The target is the UPF0102 protein H9871_11185 from Nesterenkonia.

Target sequence: MRAKDHTGLLGEDIAAEFLIGLGYRVLERRWRTSRGELDLVVEDGRCLVAVEVKARRGRGFGHPLESIDQQKLRRLHLLVNEYAAQRRSWAAGCRVDVVSVVLGPGSLDGVIAPDIEYLQDVTL

Starting minibinder: MSEVEFLEFAGRIVRPSLSDEERERFERALRFFKAGANIKVRNSDGSEEDPYARILRFLLSLLLKNQ

The predicted pose of the binder on its target:
Amino acid sequence: MRAKDHTGLLGEDIAAEFLIGLGYRVLERRWRTSRGELDLVVEDGRCLVAVEVKARRGRGFGHPLESIDQQKLRRLHLLVNEYAAQRRSWAAGCRVDVVSVVLGPGSLDGVIAPDIEYLQDVTL
Amino acid sequence: MSEVEFLEFAGRIVRPSLSDEERERFERALRFFKAGANIKVRNSDGSEEDPYARILRFLLSLLLKNQ
């Protein structure tokens, strides 16, 4: 399936750049199986991390990470473990993180200064 | 000397000893350090982390390369 959502693609790019800035290495973007898709897979040397990216435009600067769909969360945990198994990884573990990206007020004034909220290790 | 000026100067000094991948990661991290985005980093236990301290620590680890 071809996905050409400018907001989602820009949000994913921003999230990837942010995670690289925190010291992660990006292993996959939009990793797909018949059971679903992971937005990003990153590692910090010992842990494989599936990162769900939530991107939107607007002035709403709430904390969207506090309301996470538990069915989606279960699927993400299953998928990152599938990724680890296929890679035959000996990483210390797998986890799911969430990055929320809120793009600026819609201005194209050069530098975009998004709001980023990063929630680490979201458990079931 | 500001933190940005120090990091840029130190980065130029150590750049020859960094791999291409390390250089790319340094540049991306420095760009985020400079950008001033509104960033919050939280853990699931409710604790918060300083995102700029994490970025700075990563940049310094590249500049001070242990091996």

All structures and binding effects here are computed, not measured.

## Step 1

Q: What happens when the binder changes A to G at position 37 and R to H at position 54?

A: The pair ranks worse and is dropped. In the binder's third helix, H54 still touches target L22 and Q120 but loses arginine's hydrogen bond to target Y24, perhaps for lack of reach. Loop position 37 only grazes the target either way.

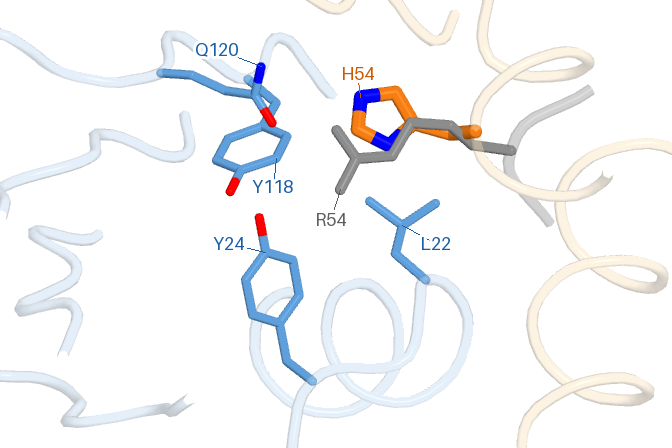
R to H at position 54 near target L22, Y24 and Q120, with the old side chain gray, the new one orange and target residues blue. Only one of the repeated predictions is pictured each time, with dashes for its possible hydrogen bonds; only those that persist from model to model count as bonds in the text.

## Step 2

Q: How do A to Y at position 29 and F to M at position 32 fare?

A: They are strongly disfavored by the calculation, which finds no reliable binding mode. In the incumbent's second helix, A29 lies against target G21, and F32 against target E17, F18 and I116. Tyrosine may crowd the first spot, while methionine gives up a broad ring.

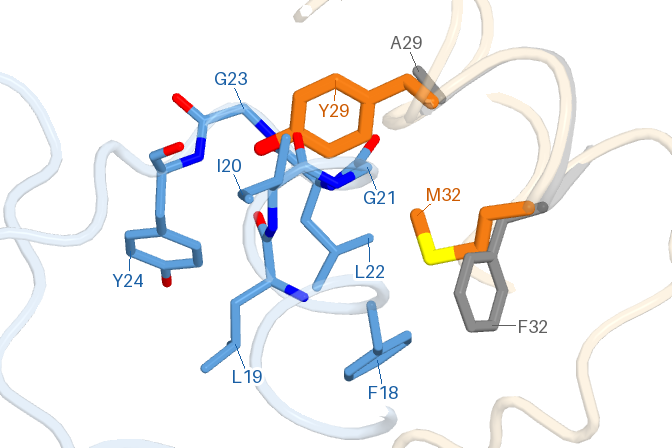
Mutations at positions 29 and 32, overlaid on the earlier pose near target F18, G21 and L22.

## Step 3

Q: What about R to Y at position 42 with F to W at position 58?

A: This is expected to help, and it becomes the incumbent. On the binder's strand, Y42 keeps the backbone hydrogen bonds to target Y118 and Q120 and adds packing against target L119, a plausible gain. W58, in the third helix, loses steady contact. Binder R25 shifts its hydrogen bonding from the backbone of target G23 to that of G21 and L22.

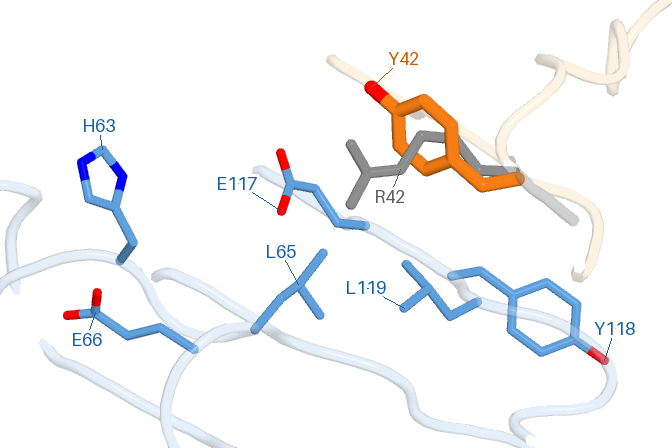
R to Y at position 42 beside target E117, Y118 and L119.

## Step 4

Q: What comes of R to K at position 28, A to V at 29, F to W at 32 and V to I at 41?

A: The ranking hardly moves, so the incumbent stays. K28 forms a salt bridge with target E17, W32 trades E17 for target P114, and I41 reaches target F18 and L22. V29 makes only glancing contact. Binder R25 loses its hydrogen bonds to the target backbone, which may offset the gains.

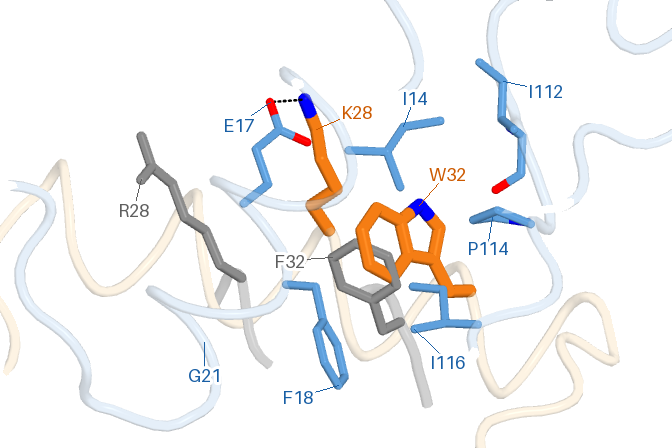
Mutations at positions 28 and 32 near target I14, E17, F18 and P114.

## Step 5

Q: Can the strand take I to R at position 39 and V to A at position 41?

A: The design ranks far worse, with no trustworthy placement. In the incumbent, I39 rests on target F18, and V41 on target Y118 and Q120. Putting a charge against one aromatic ring and withdrawing bulk from another probably undermines the hydrophobic contact.

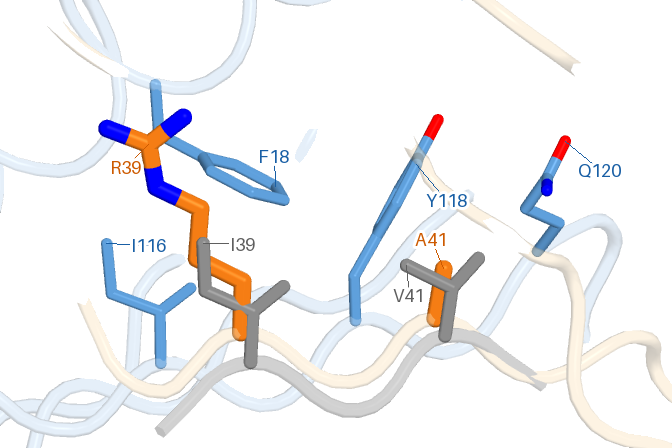
Mutations at positions 39 and 41 facing target F18, I116 and Y118.

## Step 6

Q: What is the effect of R to Q at position 31 and A to V at position 37?

A: Predicted binding is about level, and neither is kept. Neutral Q31 gives up a salt bridge with target E17, while the larger V37 settles against target P114 and I116. The loss and gain may cancel.

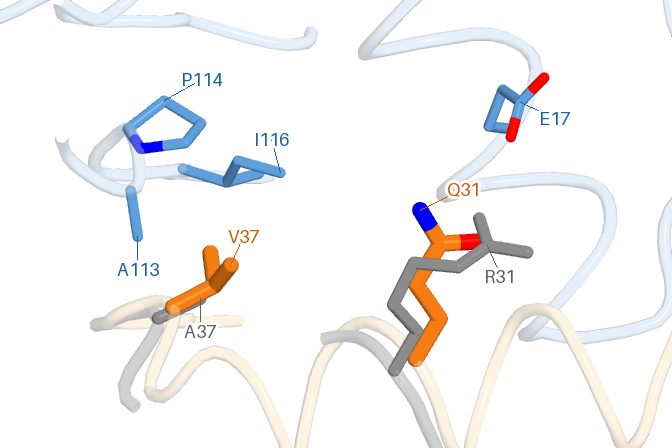
Mutations at positions 31 and 37 near target E17, P114 and I116.

## Step 7

Q: How does the binder respond to A to T at position 29 and R to W at position 54?

A: These are predicted to diminish binding sharply, leaving no dependable pose. Threonine brings a hydroxyl into the close approach to target G21, and a rigid ring replaces the flexible arginine lying on target L22. Either could be responsible.

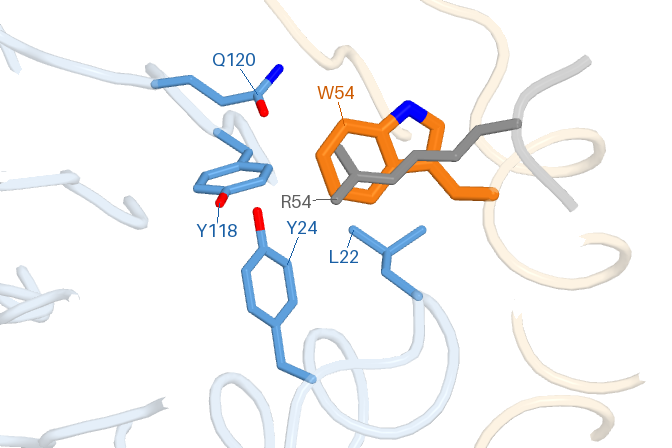
R to W at position 54 near target L22, Y24 and Q120.

## Step 8

Q: What follows from E to Q at position 21 and F to T at position 32?

A: The calculation disfavors them. Binder E21 had little contact to lose, but F32 covered target I14, E17, F18 and I116, and T32 holds none of them steadily. Threonine seems too small for this largely hydrophobic patch.

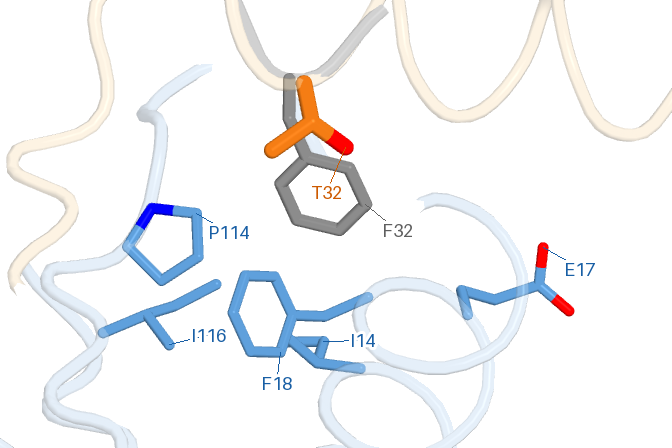
F to T at position 32 opposite target I14, F18 and I116.

## Step 9

Q: What does R to M at position 25 do alongside R to I at position 54?

A: Together they are expected to hurt. M25 touches target I20 and G23, but its side chain cannot donate arginine's hydrogen bonds to the backbone of target G21 and L22. I54 still meets L22, while binder N43 loses its bond to target Q120. The lost polar contacts may explain the drop.

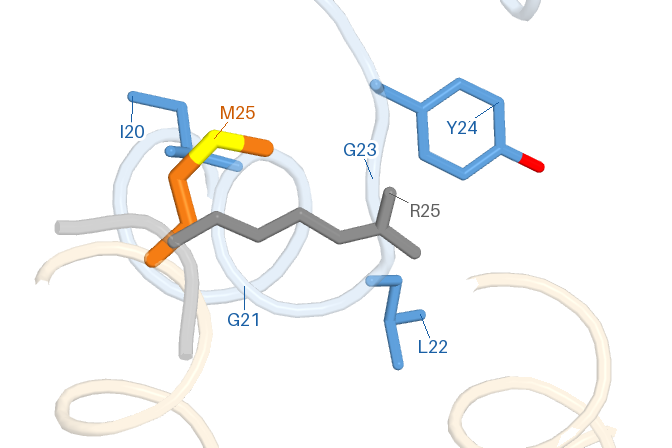
R to M at position 25 near target I20, G21, L22 and G23.

## Step 10

Q: How do A to K at position 29 and Y to M at position 42 rank?

A: Far worse, and the binder cannot be placed with confidence. Lysine puts a long, charged chain where alanine sat against target G21, probably an awkward fit. Methionine also removes the ring that leaned on target L119.

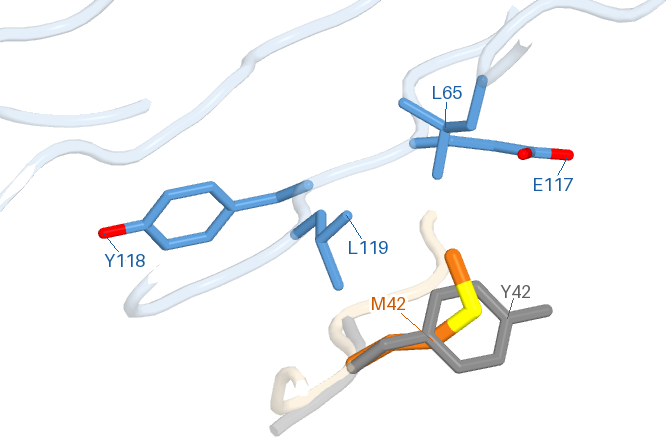
Y to M at position 42 beside target E117, Y118 and L119.

## Step 11

Q: What about R to G at position 25, K to I at 40, V to I at 41 and R to P at 54?

A: The set is heavily disfavored and yields no convincing complex. G25 removes the side chain that bonded to target G21 and L22, and positions 40 and 41 lie on the strand paired with the target. Proline is a natural suspect, since it tends to break helices and here sits in the one facing L22.

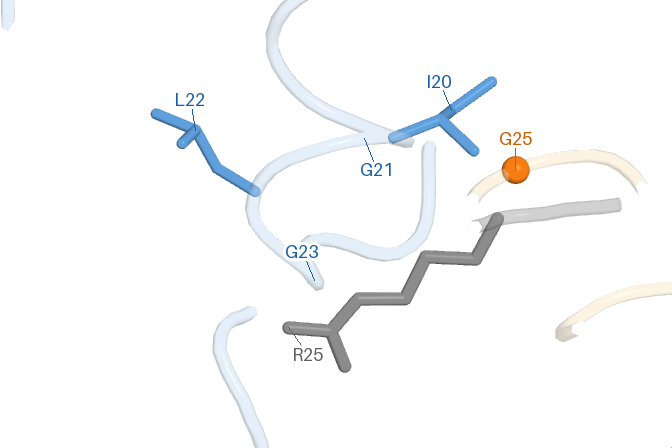
R to G at position 25, overlaid on the earlier pose near target G21, L22 and G23.

## Step 12

Q: What results from E to R at position 3, R to G at 25, A to L at 35 and V to I at 41?

A: This set is predicted to boost binding, and all four carry forward. I41 extends to target F18 and L22 while staying on Y118, apparently filling that hydrophobic cluster better. L35 keeps the contact with target A113, G25 only brushes the target, and R3 has no steady partner. Binder W58 now reaches target L22 and G23, and the salt bridge to target E17 passes from binder R31 to R28. G25 and I41 were thus not enough alone to cause the fall in step 11.

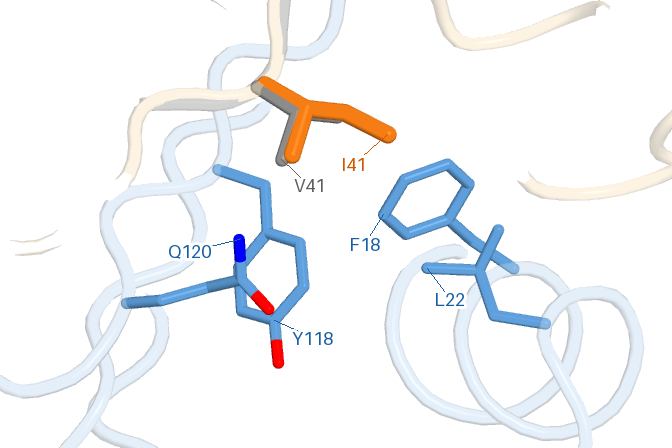
V to I at position 41 among target F18, L22, Y118 and Q120.

## Step 13

Q: How about E to Q at position 21, E to R at 22, K to R at 40 and Y to H at 42?

A: The variant ranks worse despite new contacts. R22 bonds to the backbone of target G23, R40 packs against target E117, and H42 hydrogen bonds to it. Q21 stays on target I20. Meanwhile binder E49 releases target Q120 and binder R54 leaves target L22, losses that may outweigh the additions.

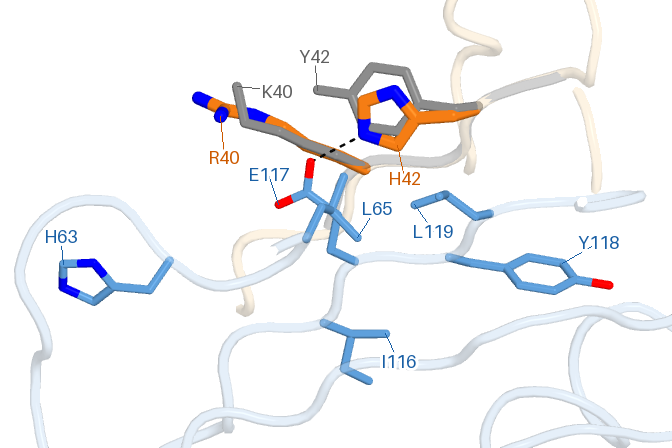
Mutations at positions 40 and 42 near target E117, Y118 and L119.

## Step 14

Q: What happens with R to F at position 28 and K to I at position 40?

A: The pair is expected to hurt. F28 reaches target I14 but forfeits the salt bridge with target E17, and binder F32 loses its own hold on I14. I40 keeps its backbone bonds and touches target F61, which apparently does not compensate.

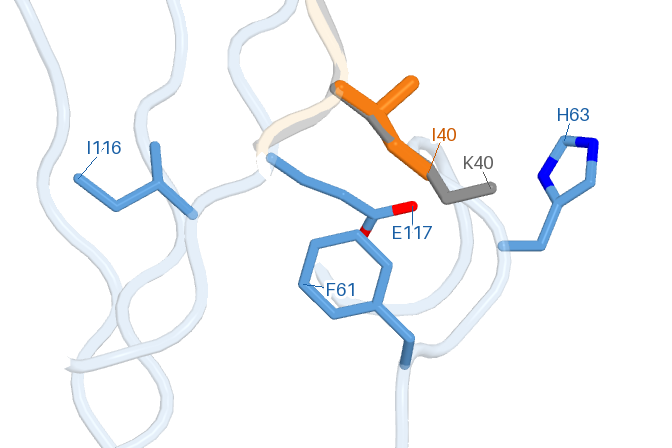
K to I at position 40 near target F61, I116 and E117.

## Step 15

Q: What do E to R at position 24 and S to A at position 44 bring?

A: The calculation favors them, and both join the incumbent. The contacts say little about why: R24 just grazes target E17, and loop residue A44 rests on target D121 as serine did. Replacing a negative charge with a positive one near E17 may contribute.

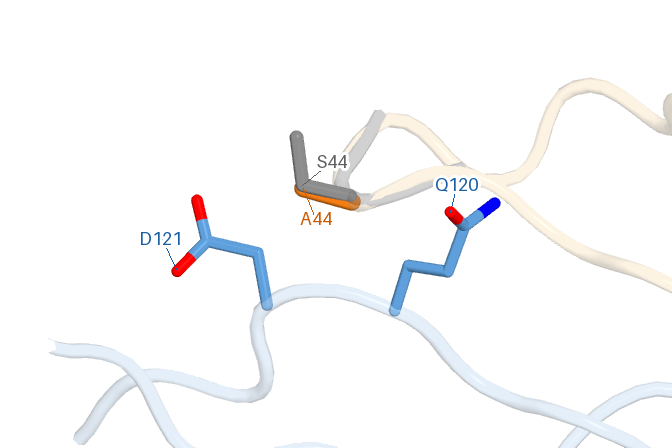
S to A at position 44 beside target Q120 and D121.

## Step 16

Q: How does the incumbent take A to V at position 29 and F to W at position 32?

A: They are predicted to boost binding and are adopted. V29 reaches target F18, where alanine no longer had steady contact. W32 adds target F18 and A113 to I14, P114 and I116, suggesting fuller coverage of the hydrophobic patch. Both appeared in step 4 without net benefit, so their value seems to depend on the surrounding sequence.

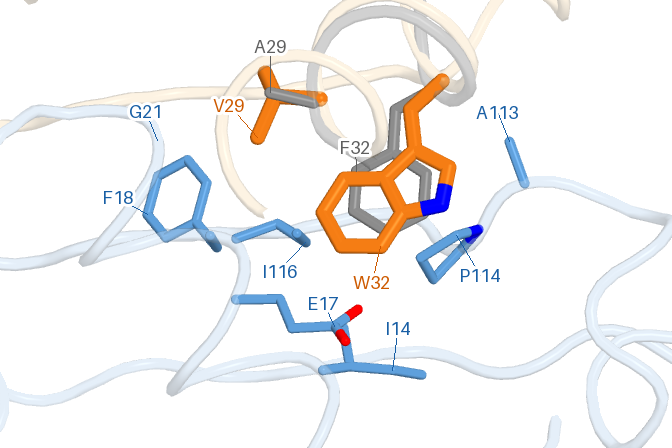
Mutations at positions 29 and 32 against target I14, F18, A113, P114 and I116.

## Step 17

Q: What is the effect of E to D at position 21 and R to Y at position 31?

A: The calculation is indifferent, and the incumbent stands. The shorter D21 mostly withdraws from target I20, while Y31 bonds to the backbone of target G110 just as arginine did. These positions appear to allow some variation.

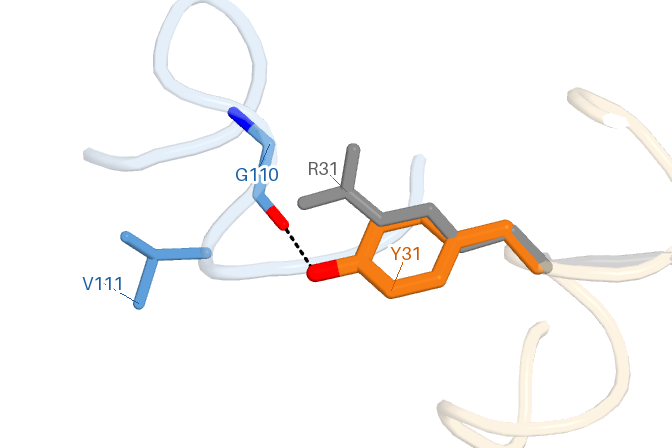
R to Y at position 31 near target G110 and V111.

## Step 18

Q: What comes of E to I at position 22 and I to V at position 41?

A: They rank far worse. I22 gains contact with target I20, but V41 keeps only target Y118 and loses F18 and L22. Isoleucine's extra carbon probably matters here, though the mutation at position 22 may share the blame.

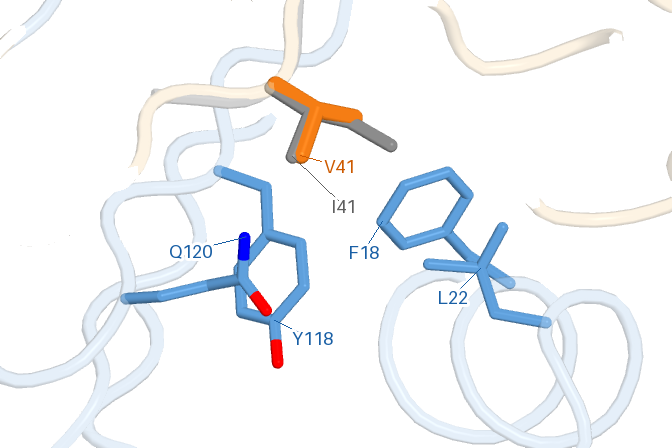
I to V at position 41 among target F18, L22 and Y118.

## Step 19

Q: And V to L at position 29 with I to W at position 41?

A: These are expected to hurt badly and are discarded. L29 touches target F18 and G21. W41 loses F18 and hydrogen bonds to target Q120, while binder N43 and E49 both lose their bonds to Q120. The bulky ring may be disrupting that polar network.

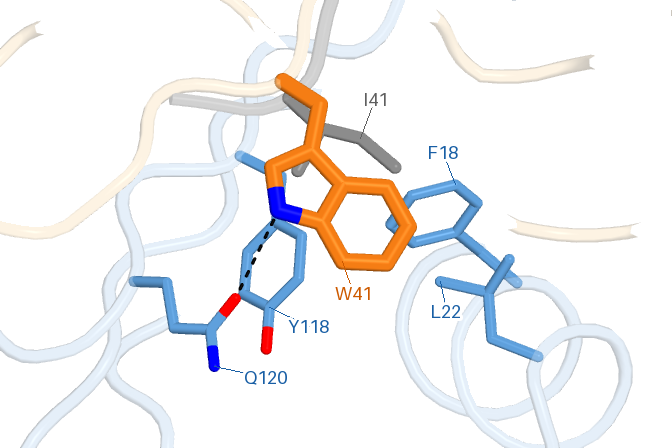
I to W at position 41 among target F18, L22, Y118 and Q120.

## What the predictions favor

The best design is the incumbent from step 16, which ranks far better than the start.

Final sequence: MSRVEFLEFAGRIVRPSLSDEERRGFERVLRWFKLGANIKIYNADGSEEDPYARILRWLLSLLLKNQ

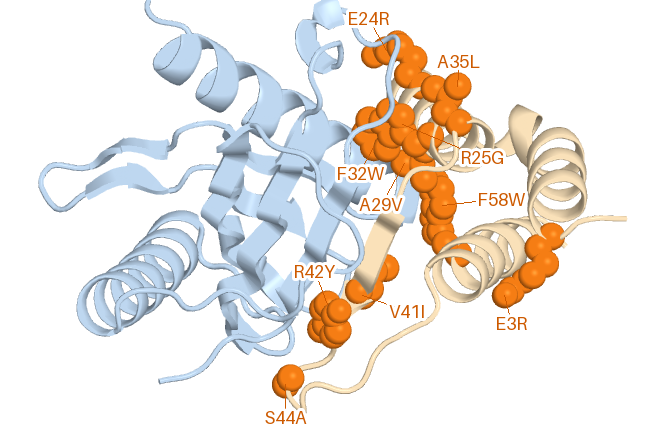
The final complex, with the target pale blue, the binder pale orange and side chains that differ from the start as orange spheres.

Most mutations were tested in groups, so preferences at single positions are inferences. The predictions favor a binder strand whose positions 38, 40 and 42 pair through the backbone with target I116, Y118 and Q120. Around target F18 they favor well-fitted hydrophobic side chains: valine at binder position 29, tryptophan at 32, and isoleucine at 39 and 41. Binder I55 and W58 cover target L22 from the third helix.

At the edges, the favored design has polar partners: binder R28 for target E17, binder N43, E49 and R54 for target Q120, and R54 also for target Y24.

The calculations argue against polar or bulky residues at binder position 29, a smaller side chain at 32, a charge at 39, and anything much different in size from isoleucine at 41. Every variant that replaces R54 also ranks worse. New contacts are not favored for their own sake, particularly when the design loses its salt bridge to target E17 or its hydrogen bonds to target Q120.